# Editing a minibinder against a bacterial methylated-DNA--protein-cysteine methyltransferase

Target methyltransferase: MRKYCYCTTPAGNFILLEAEGKLSNLWFPGENPGIVAELCPQSPLLQQATVQLQEYLAGQRREFTLPLAASGTVFQQLVWQELQRIPYGQCISYGQLARRLGRPGASRAVGRANHCNPLPIFIPCHRVIKADGSQGGFRVGGAWKERLLALEAAGKAAQTPDFK

Starting binder, 82 residues: GKSIPEKLQEAIENNASEEELKKLFKEFIKLLKKIKKESKSKKEFYLAQGIFMILLFRAWLKNGGKFKFEPEEYEEADKVWN

Folding the sequences together gives this model.
């Protein structure tokens, strides 16, 4: 049985979905998924995922320790596995990701796989940008991608900048 | 003198009142507007946005999920970001 919960933040409610004891989906505030699942805020996994997501958004967590089970094609799963190797606060291009997969001409296919990522943030598709440094696309819109990239840049910084 | 982000970080760590935190976040919104208009570098505004988001989420977590902008205050912050 699939279980879900709301993860409340100042930016609104994220939705977390658990399937067979693993985290399978994350939806951002404003997304309207048609979920056929049990609302289960007491699930230990969903509670853990809520805490870790909140810590990440607060710049207090750089890595996740959650069991993930993202459904997709073999190619999609290879892309999502490689995304998880991109360190916090770093970015690579779509072309670089394609080359890491042994598919140097597949930047558009990689981009489509990023768009289909069911677990954004946990699988960090936001860390893939265009070669010219512009952000590229994101499932839930460019504003959220920009926020995540800015958050990680700030979290990686050793000291708070002086804006006096 | 301390920057507004430094004052906010200290206020959060020192369990400042919701009223004090809201005042400081309003000052940070003014700072973001100034940086957006005057910055020679997109990097400075970008970093300031990230710091604002982190501090807002930290303040919210520290207050057990009770710290919130009023709807109109939230809309003003969103206009600067978007």
């Amino acid at each position: 049985m699939r279980k879900y919960c709301y993860c409340t933040t100042p930016a609104g409610n994220f939705i977390l979905l658990e399937a067979e004891g693993k985290l399978s989906n994350l939806w951002f505030p404003g997304e309207n998924p048609g979920i056929v699942a049990e609302l289960c805020p007491q699930s230990p996994l969903l509670q853990q995922a809520t805490v870790q997501l909140q810590e990440y958004l607060a710049g207090q967590r750089r890595e996740f320790t959650l069991p993930l089970a993202a459904s997709g094609t073999v190619f999609q799963q290879l892309v999502w596995q490689e995304l998880q190797r991109i360190p916090y606060g770093q970015c690579i291009s779509y072309g670089q990701l394609a080359r890491r997969l042994g598919r140097p001409g597949a930047s558009r296919a990689v981009g489509r796989a990023n768009h289909c990522n069911p677990l954004p943030i946990f699988i960090p598709c936001h860390r893939v940008i265009k070669a010219d440094g512009s952000q590229g696309g994101f499932r839930v819109g460019g504003a959220w991608k920009e926020r995540l990239l800015a958050l990680e840049a700030a979290g990686k910084a050793a000291q708070t900048p002086d804006f006096k | 003198g301390k920057s507004i982000p430094e004052k906010l970080q200290e206020a959060i760590e020192n369990n400042a009142s919701e009223e004090e935190l809201k005042k400081l976040f309003k000052e940070f919104i003014k700072l973001l507007k100034k940086i957006k208009k005057e910055s020679k570098s997109k990097k400075e505004f970008y970093l300031a946005q990230g710091i604002f988001m982190i501090l807002l989420f930290r303040a919210w977590l520290k207050n057990g999920g009770k710290f919130k902008f009023e709807p109109e205050e939230y809309e003003e912050a969103d206009k600067v970001w978007n």

The site spans the target's Thr8 to Ala11 segment, a helix bearing Gln54, Leu57 and Ala58, a second helix bearing Glu146, Arg147 and Ala154, and a tail containing Phe163. The binder lays helix 3 across this surface, with helices 1 and 2 meeting the tail and helix 4 reaching target Pro10 and Arg147.

All structures here are computed, so every effect on binding is a prediction and not a measurement. Each design is built from and compared with the reference, the best design so far, initially the starting binder.

## 1. E44Q and M53N

With E44Q and M53N, predicted affinity decreases. Binder Gln44 keeps the contact with target Phe163. Binder Met53 lay against target Trp144, Arg147 and Leu151, whereas the shorter Asn53 only grazes Leu57 and Arg147. Binder Tyr74 also loses its hydrogen bond to the target's Pro10 backbone. Reduced packing at position 53 is the likelier cause, and neither edit is kept.

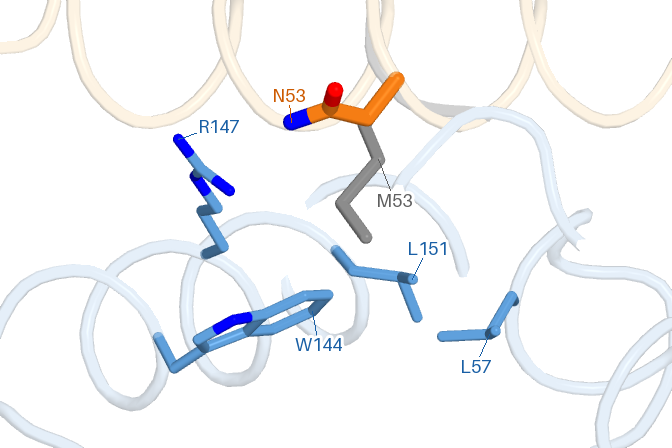
M53N beside target Leu57, Trp144, Arg147 and Leu151, with the old side chain gray, the new one orange and the target blue. Throughout, dashed lines are the polar contacts of just the one model drawn; the text follows the consensus of the predictions, so the two can differ.

## 2. M53Y and F57S

M53Y with F57S scores level with the reference, which stays. Binder Tyr53 gives up target Trp144 and Leu151 but hydrogen-bonds to Arg147. Binder Ser57 no longer reaches target Thr9 and Pro10, yet bonds to the Leu57 backbone. The new polar contacts may offset the lost nonpolar ones.

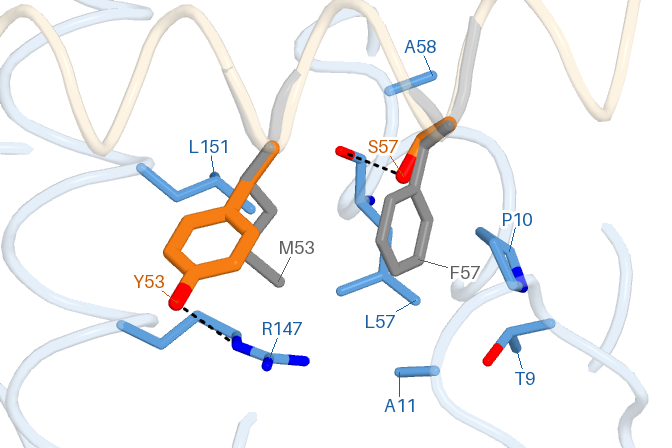
F57S and M53Y with target Thr9, Pro10, Leu57, Ala58, Arg147 and Leu151.

## 3. F57L and R58W

The design carrying F57L and R58W scores far below the reference and is dropped. Previously, binder Phe57 covered target Thr9, Pro10, Leu57 and Ala58, while binder Arg58 hydrogen-bonded to the target's Ala58 backbone. The edited binder cannot be placed reliably, so new contacts offer no explanation.

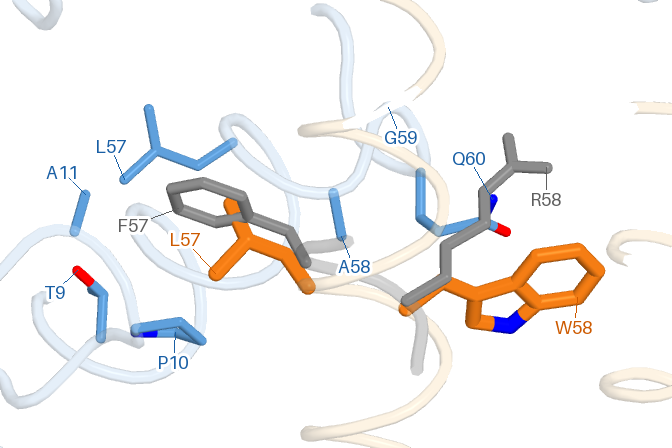
F57L and R58W with target Thr9 to Ala11 and Leu57 to Gln60.

## 4. I51T and F57M

After I51T and F57M, the modelled interface improves. Binder Met57 retains the partners of the phenylalanine and adds target Gln54, perhaps because a flexible chain follows this surface more closely than a ring. Binder Thr51 touches target Pro161 and Phe163, as isoleucine did. Elsewhere, binder Leu47 gains target Phe163, while binder Trp60 leaves target Gln54. The edits share the credit, and both enter the reference.

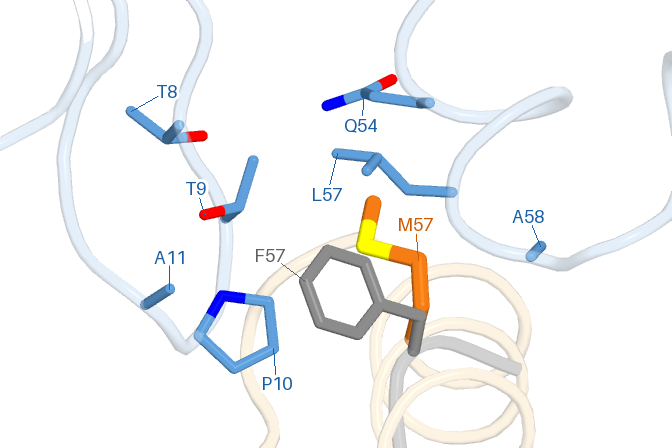
F57M among target Thr8 to Ala11, Gln54, Leu57 and Ala58.

## 5. L47G and G50R

L47G and G50R decrease predicted affinity sharply, leaving no dependable model of the complex. In the reference, binder Leu47 rests on target Ala153 and Phe163, and binder Gly50 skims target Ala150, Leu151 and Ala154. Glycine at 47 removes a nonpolar side chain and may loosen the helix, while arginine may not fit at 50. Both are discarded.

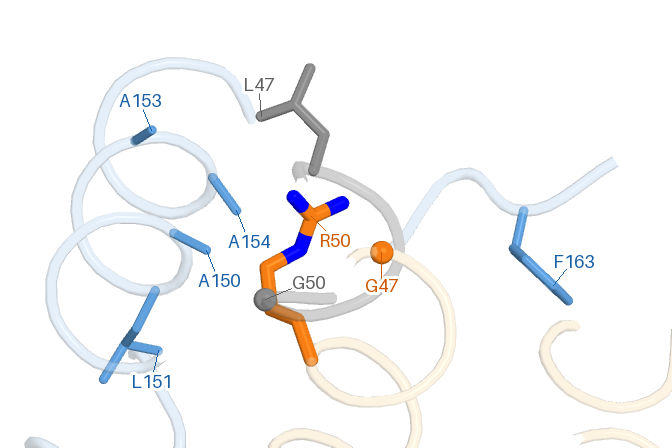
G50R and L47G with target Ala150, Leu151, Ala153, Ala154 and Phe163.

## 6. Q9F and L61E

With Q9F and L61E, the modelled interface deteriorates greatly, and the reference stands. Binder Gln9 only brushed target Thr160, and Phe9 finds no lasting partner. Binder Leu61 leaned on target Gln54, but Glu61 merely skirts Ala58 and Gln60. Binder Ile54 also loses target Leu151. Trading a nonpolar contact for a carboxylate, which prefers water, plausibly explains much of the drop.

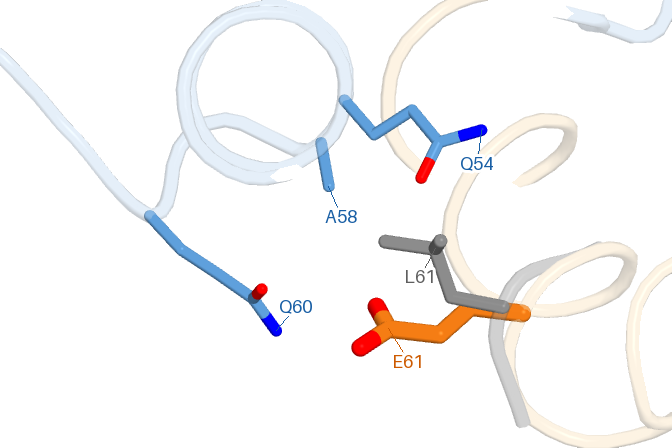
L61E near target Gln54, Ala58 and Gln60.

## 7. Q49N and I54L

Q49N plus I54L scores below the reference and is set aside. Binder Asn49 loses the faint contact glutamine made with target Glu146 and Ala150. Binder Leu54 keeps target Ala58, Gly59, Leu151 and Ala154. Binder Tyr46 loses its hydrogen bonds to the target backbone at Leu149 and Ala150, which may signal a shifted helix, but the cause is unclear.

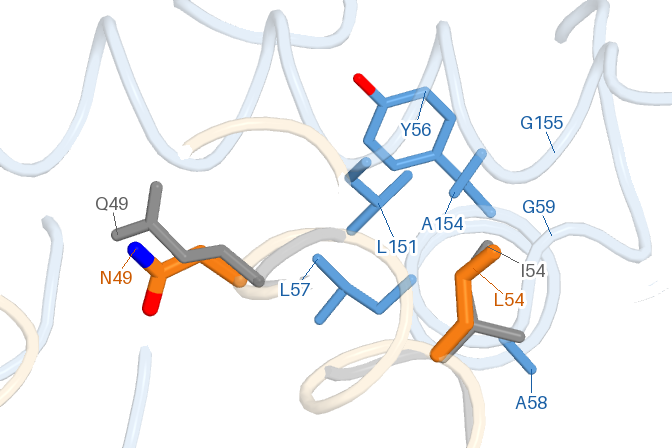
I54L and Q49N, with target Leu57, Ala58, Gly59, Leu151 and Ala154.

## 8. L47S and Q49E

L47S and Q49E bring a large decrease in predicted affinity and are not kept. Binder Ser47 hardly reaches target Phe163 and loses Ala153, while binder Tyr46 loses its bonds to the target backbone. Binder Glu49 only glances off target Arg147. Together with design 5, this suggests that position 47 needs nonpolar bulk, although neither design isolates it.

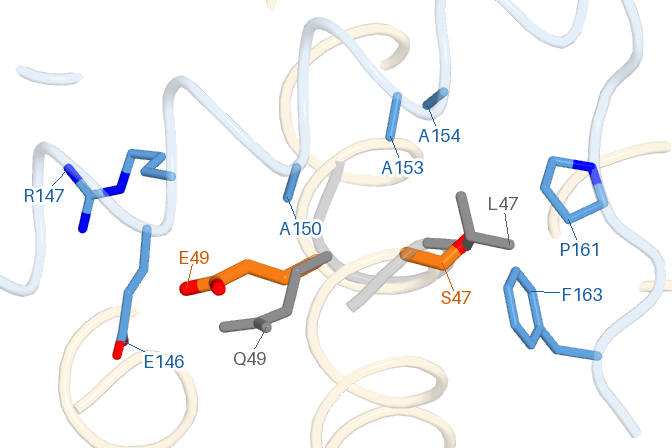
L47S and Q49E with target Glu146, Arg147, Ala153, Ala154 and Phe163.

## 9. Y46W and L56V

Y46W and L56V leave predicted affinity essentially unchanged, so the reference holds. Binder Trp46 still lies on target Leu149 and Ala153, but lacks the tyrosine's backbone hydrogen bonds and its contacts with Glu146 and Ala150. Binder Val56 meets target Pro10 as leucine did. Those hydrogen bonds therefore seem dispensable, at least with a large ring in place.

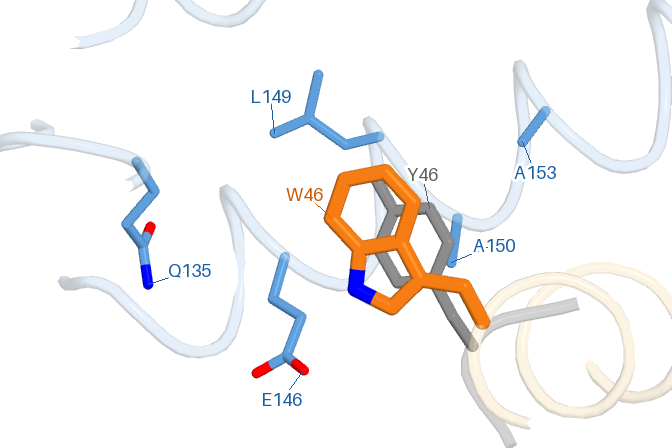
Y46W beside target Glu146, Leu149, Ala150 and Ala153.

## 10. Q49Y and D78E

Q49Y with D78E scores above the reference and replaces it. Binder Tyr49 settles against target Arg147, where glutamine had made only marginal contacts nearby. Binder Glu78 preserves the aspartate's salt bridge to that arginine, and its longer chain adds packing. Enclosing target Arg147 more fully probably drives the gain, though either edit could be responsible. The gain comes even as binder Tyr46 loses its bonds to the target backbone.

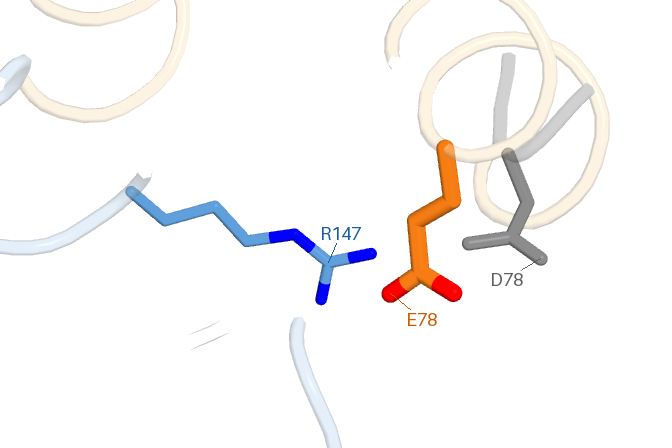
D78E next to target Arg147.

## 11. Y49E and L61Q

Under Y49E and L61Q, the modelled interface deteriorates. Binder Glu49 abandons target Arg147 and sits against Glu146, bringing like charges together. Binder Gln61 exchanges the leucine's packing on target Gln54 for weak contacts around it. Charge repulsion and lost nonpolar contact could each contribute, and neither edit carries forward.

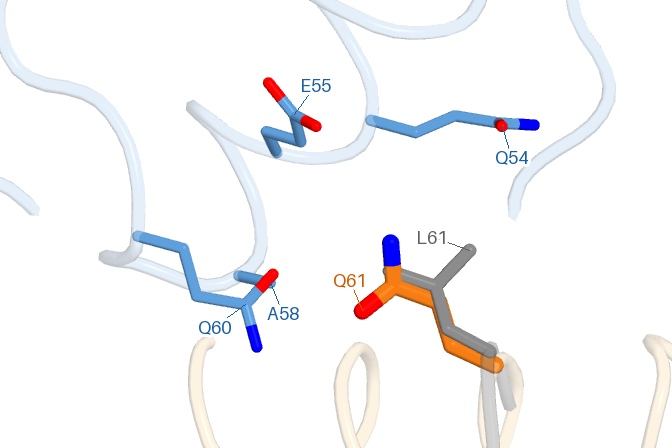
L61Q with target Gln54, Glu55, Ala58 and Gln60.

## 12. L61I and E70A

L61I and E70A increase predicted affinity, and both join the reference. Binder Ile61 maintains the contact with target Gln54. Binder Glu70 had no stable partner, whereas Ala70 touches target Pro10, a suitable neighbor for a methyl group. Binder Trp60 gains a hydrogen bond to the target's Thr8 backbone, although binder Met57 loses target Pro10 and binder Met53 loses target Leu151. A better fit around the Pro10 loop is one possible reason for the gain.

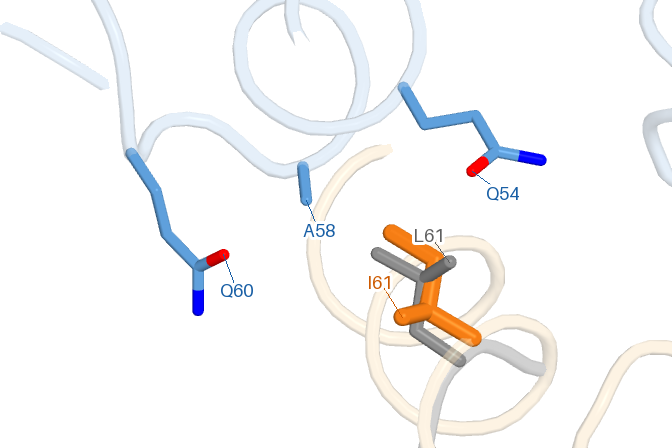
L61I with target Gln54, Ala58 and Gln60.

## 13. W60Y and P71S

With W60Y and P71S, the design scores about the same as the reference and is not adopted. Binder Tyr60 covers target Thr8, Thr9 and Pro10 without the tryptophan's hydrogen bond. Binder Ser71, like the proline before it, stays at the fringe of target Pro10.

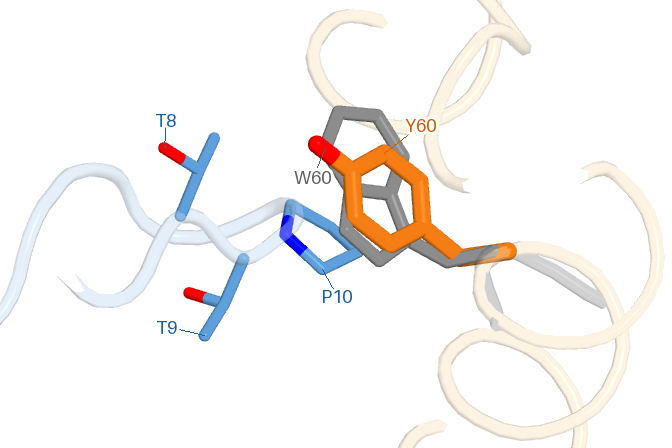
W60Y against target Thr8, Thr9 and Pro10.

## 14. W60Y and E75A

Pairing W60Y with E75A leaves predicted affinity steady and the reference in place. Binder position 75 has no persistent target contact before or after, and binder Tyr60 again spans target Thr8 to Pro10. The repeated result suggests that aromatic packing matters more here than the hydrogen bond.

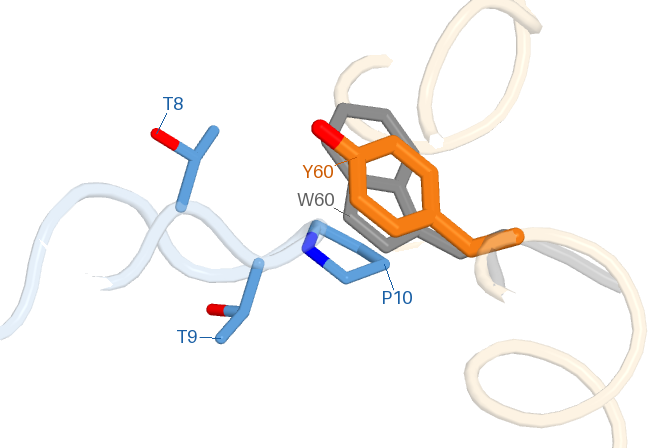
W60Y alongside target Thr8 to Pro10.

## 15. E44Y and T51R

E44Y and T51R make little difference to how the design scores, and neither is retained. Binder Tyr44 keeps target Phe163 and adds a hydrogen bond to the Asp162 backbone. Binder Arg51 is as loosely engaged as Thr51 has become. Binder Ser3 and Leu47 lose target Asp162 and Phe163, respectively, possibly cancelling any gain.

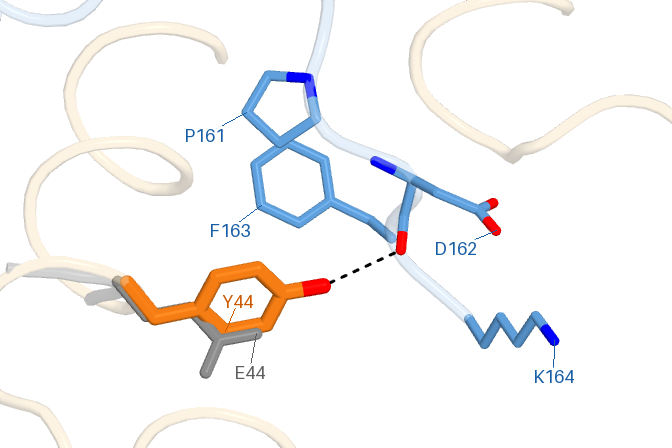
E44Y beside target Pro161, Asp162, Phe163 and Lys164.

## 16. P5V and M53L

P5V with M53L roughly ties the reference, which remains. Binder Val5 takes over the proline's contacts with target Thr160 and Phe163, and binder Leu53 lies along target Arg147 as methionine did. Both edits preserve nonpolar character, which may explain the tolerance.

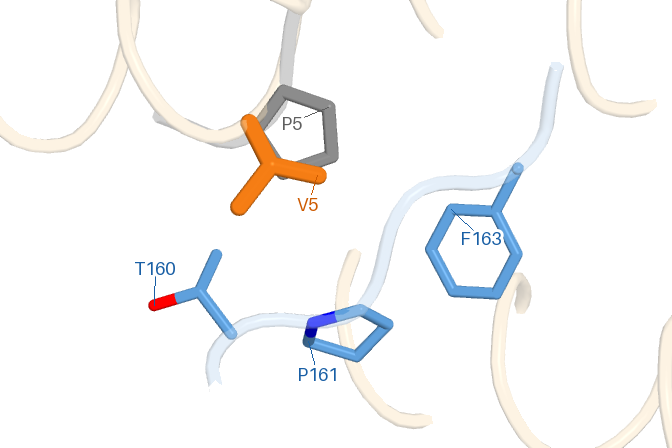
P5V near target Thr160, Pro161 and Phe163.

## 17. Q9H and Y74Q

After Q9H and Y74Q, predicted affinity is about the same, and the edits are left out. Binder His9 remains at the edge of target Thr160. Binder Gln74 keeps the tyrosine's contacts with target Pro10 and Ala11, so a ring appears unnecessary there.

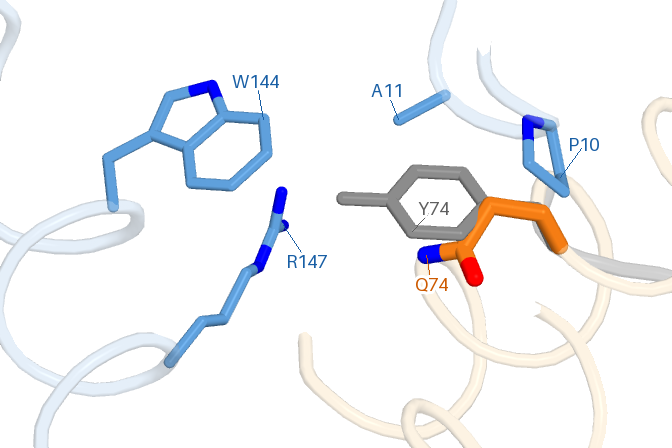
Y74Q with target Pro10, Ala11, Trp144 and Arg147.

## The final design and what the target favors

Design 12 is the best overall and scores far above the start in predicted affinity. It carries Q49Y, I51T, F57M, L61I, E70A and D78E.

Final binder: GKSIPEKLQEAIENNASEEELKKLFKEFIKLLKKIKKESKSKKEFYLAYGTFMILLMRAWIKNGGKFKFAPEEYEEAEKVWN

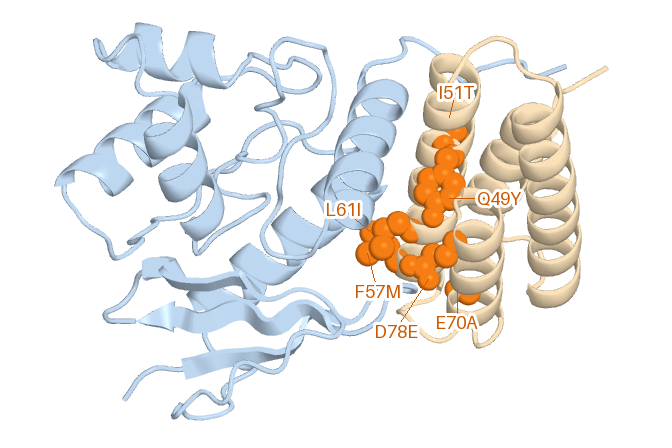
The final complex, with the target pale blue, the binder pale orange and side chains that differ from the start as orange spheres.

Because the edits come in pairs, preferences at single positions are inferences. The predictions favor a largely nonpolar face on binder helix 3: Leu47 against target Ala153 and Phe163, Ile54 between the target helices, and Met57 and Ile61 by target Gln54. Binder Pro5, Leu31, Ile35 and Ala48 help surround target Phe163.

At the target's Pro10 loop, the models accept tryptophan or tyrosine at binder position 60 and favor alanine at 70. Around target Arg147, they favor binder Tyr49 for packing, Glu78 for a salt bridge, and a sizeable side chain such as methionine or leucine at 53.

The predictions argue against small residues at binder position 47, glutamate or glutamine at 61, asparagine at 49 or 53, and glutamate at 49, close to target Glu146. They also favor keeping binder Gly50, where room looks limited, and binder Arg58, which hydrogen-bonds to the target backbone.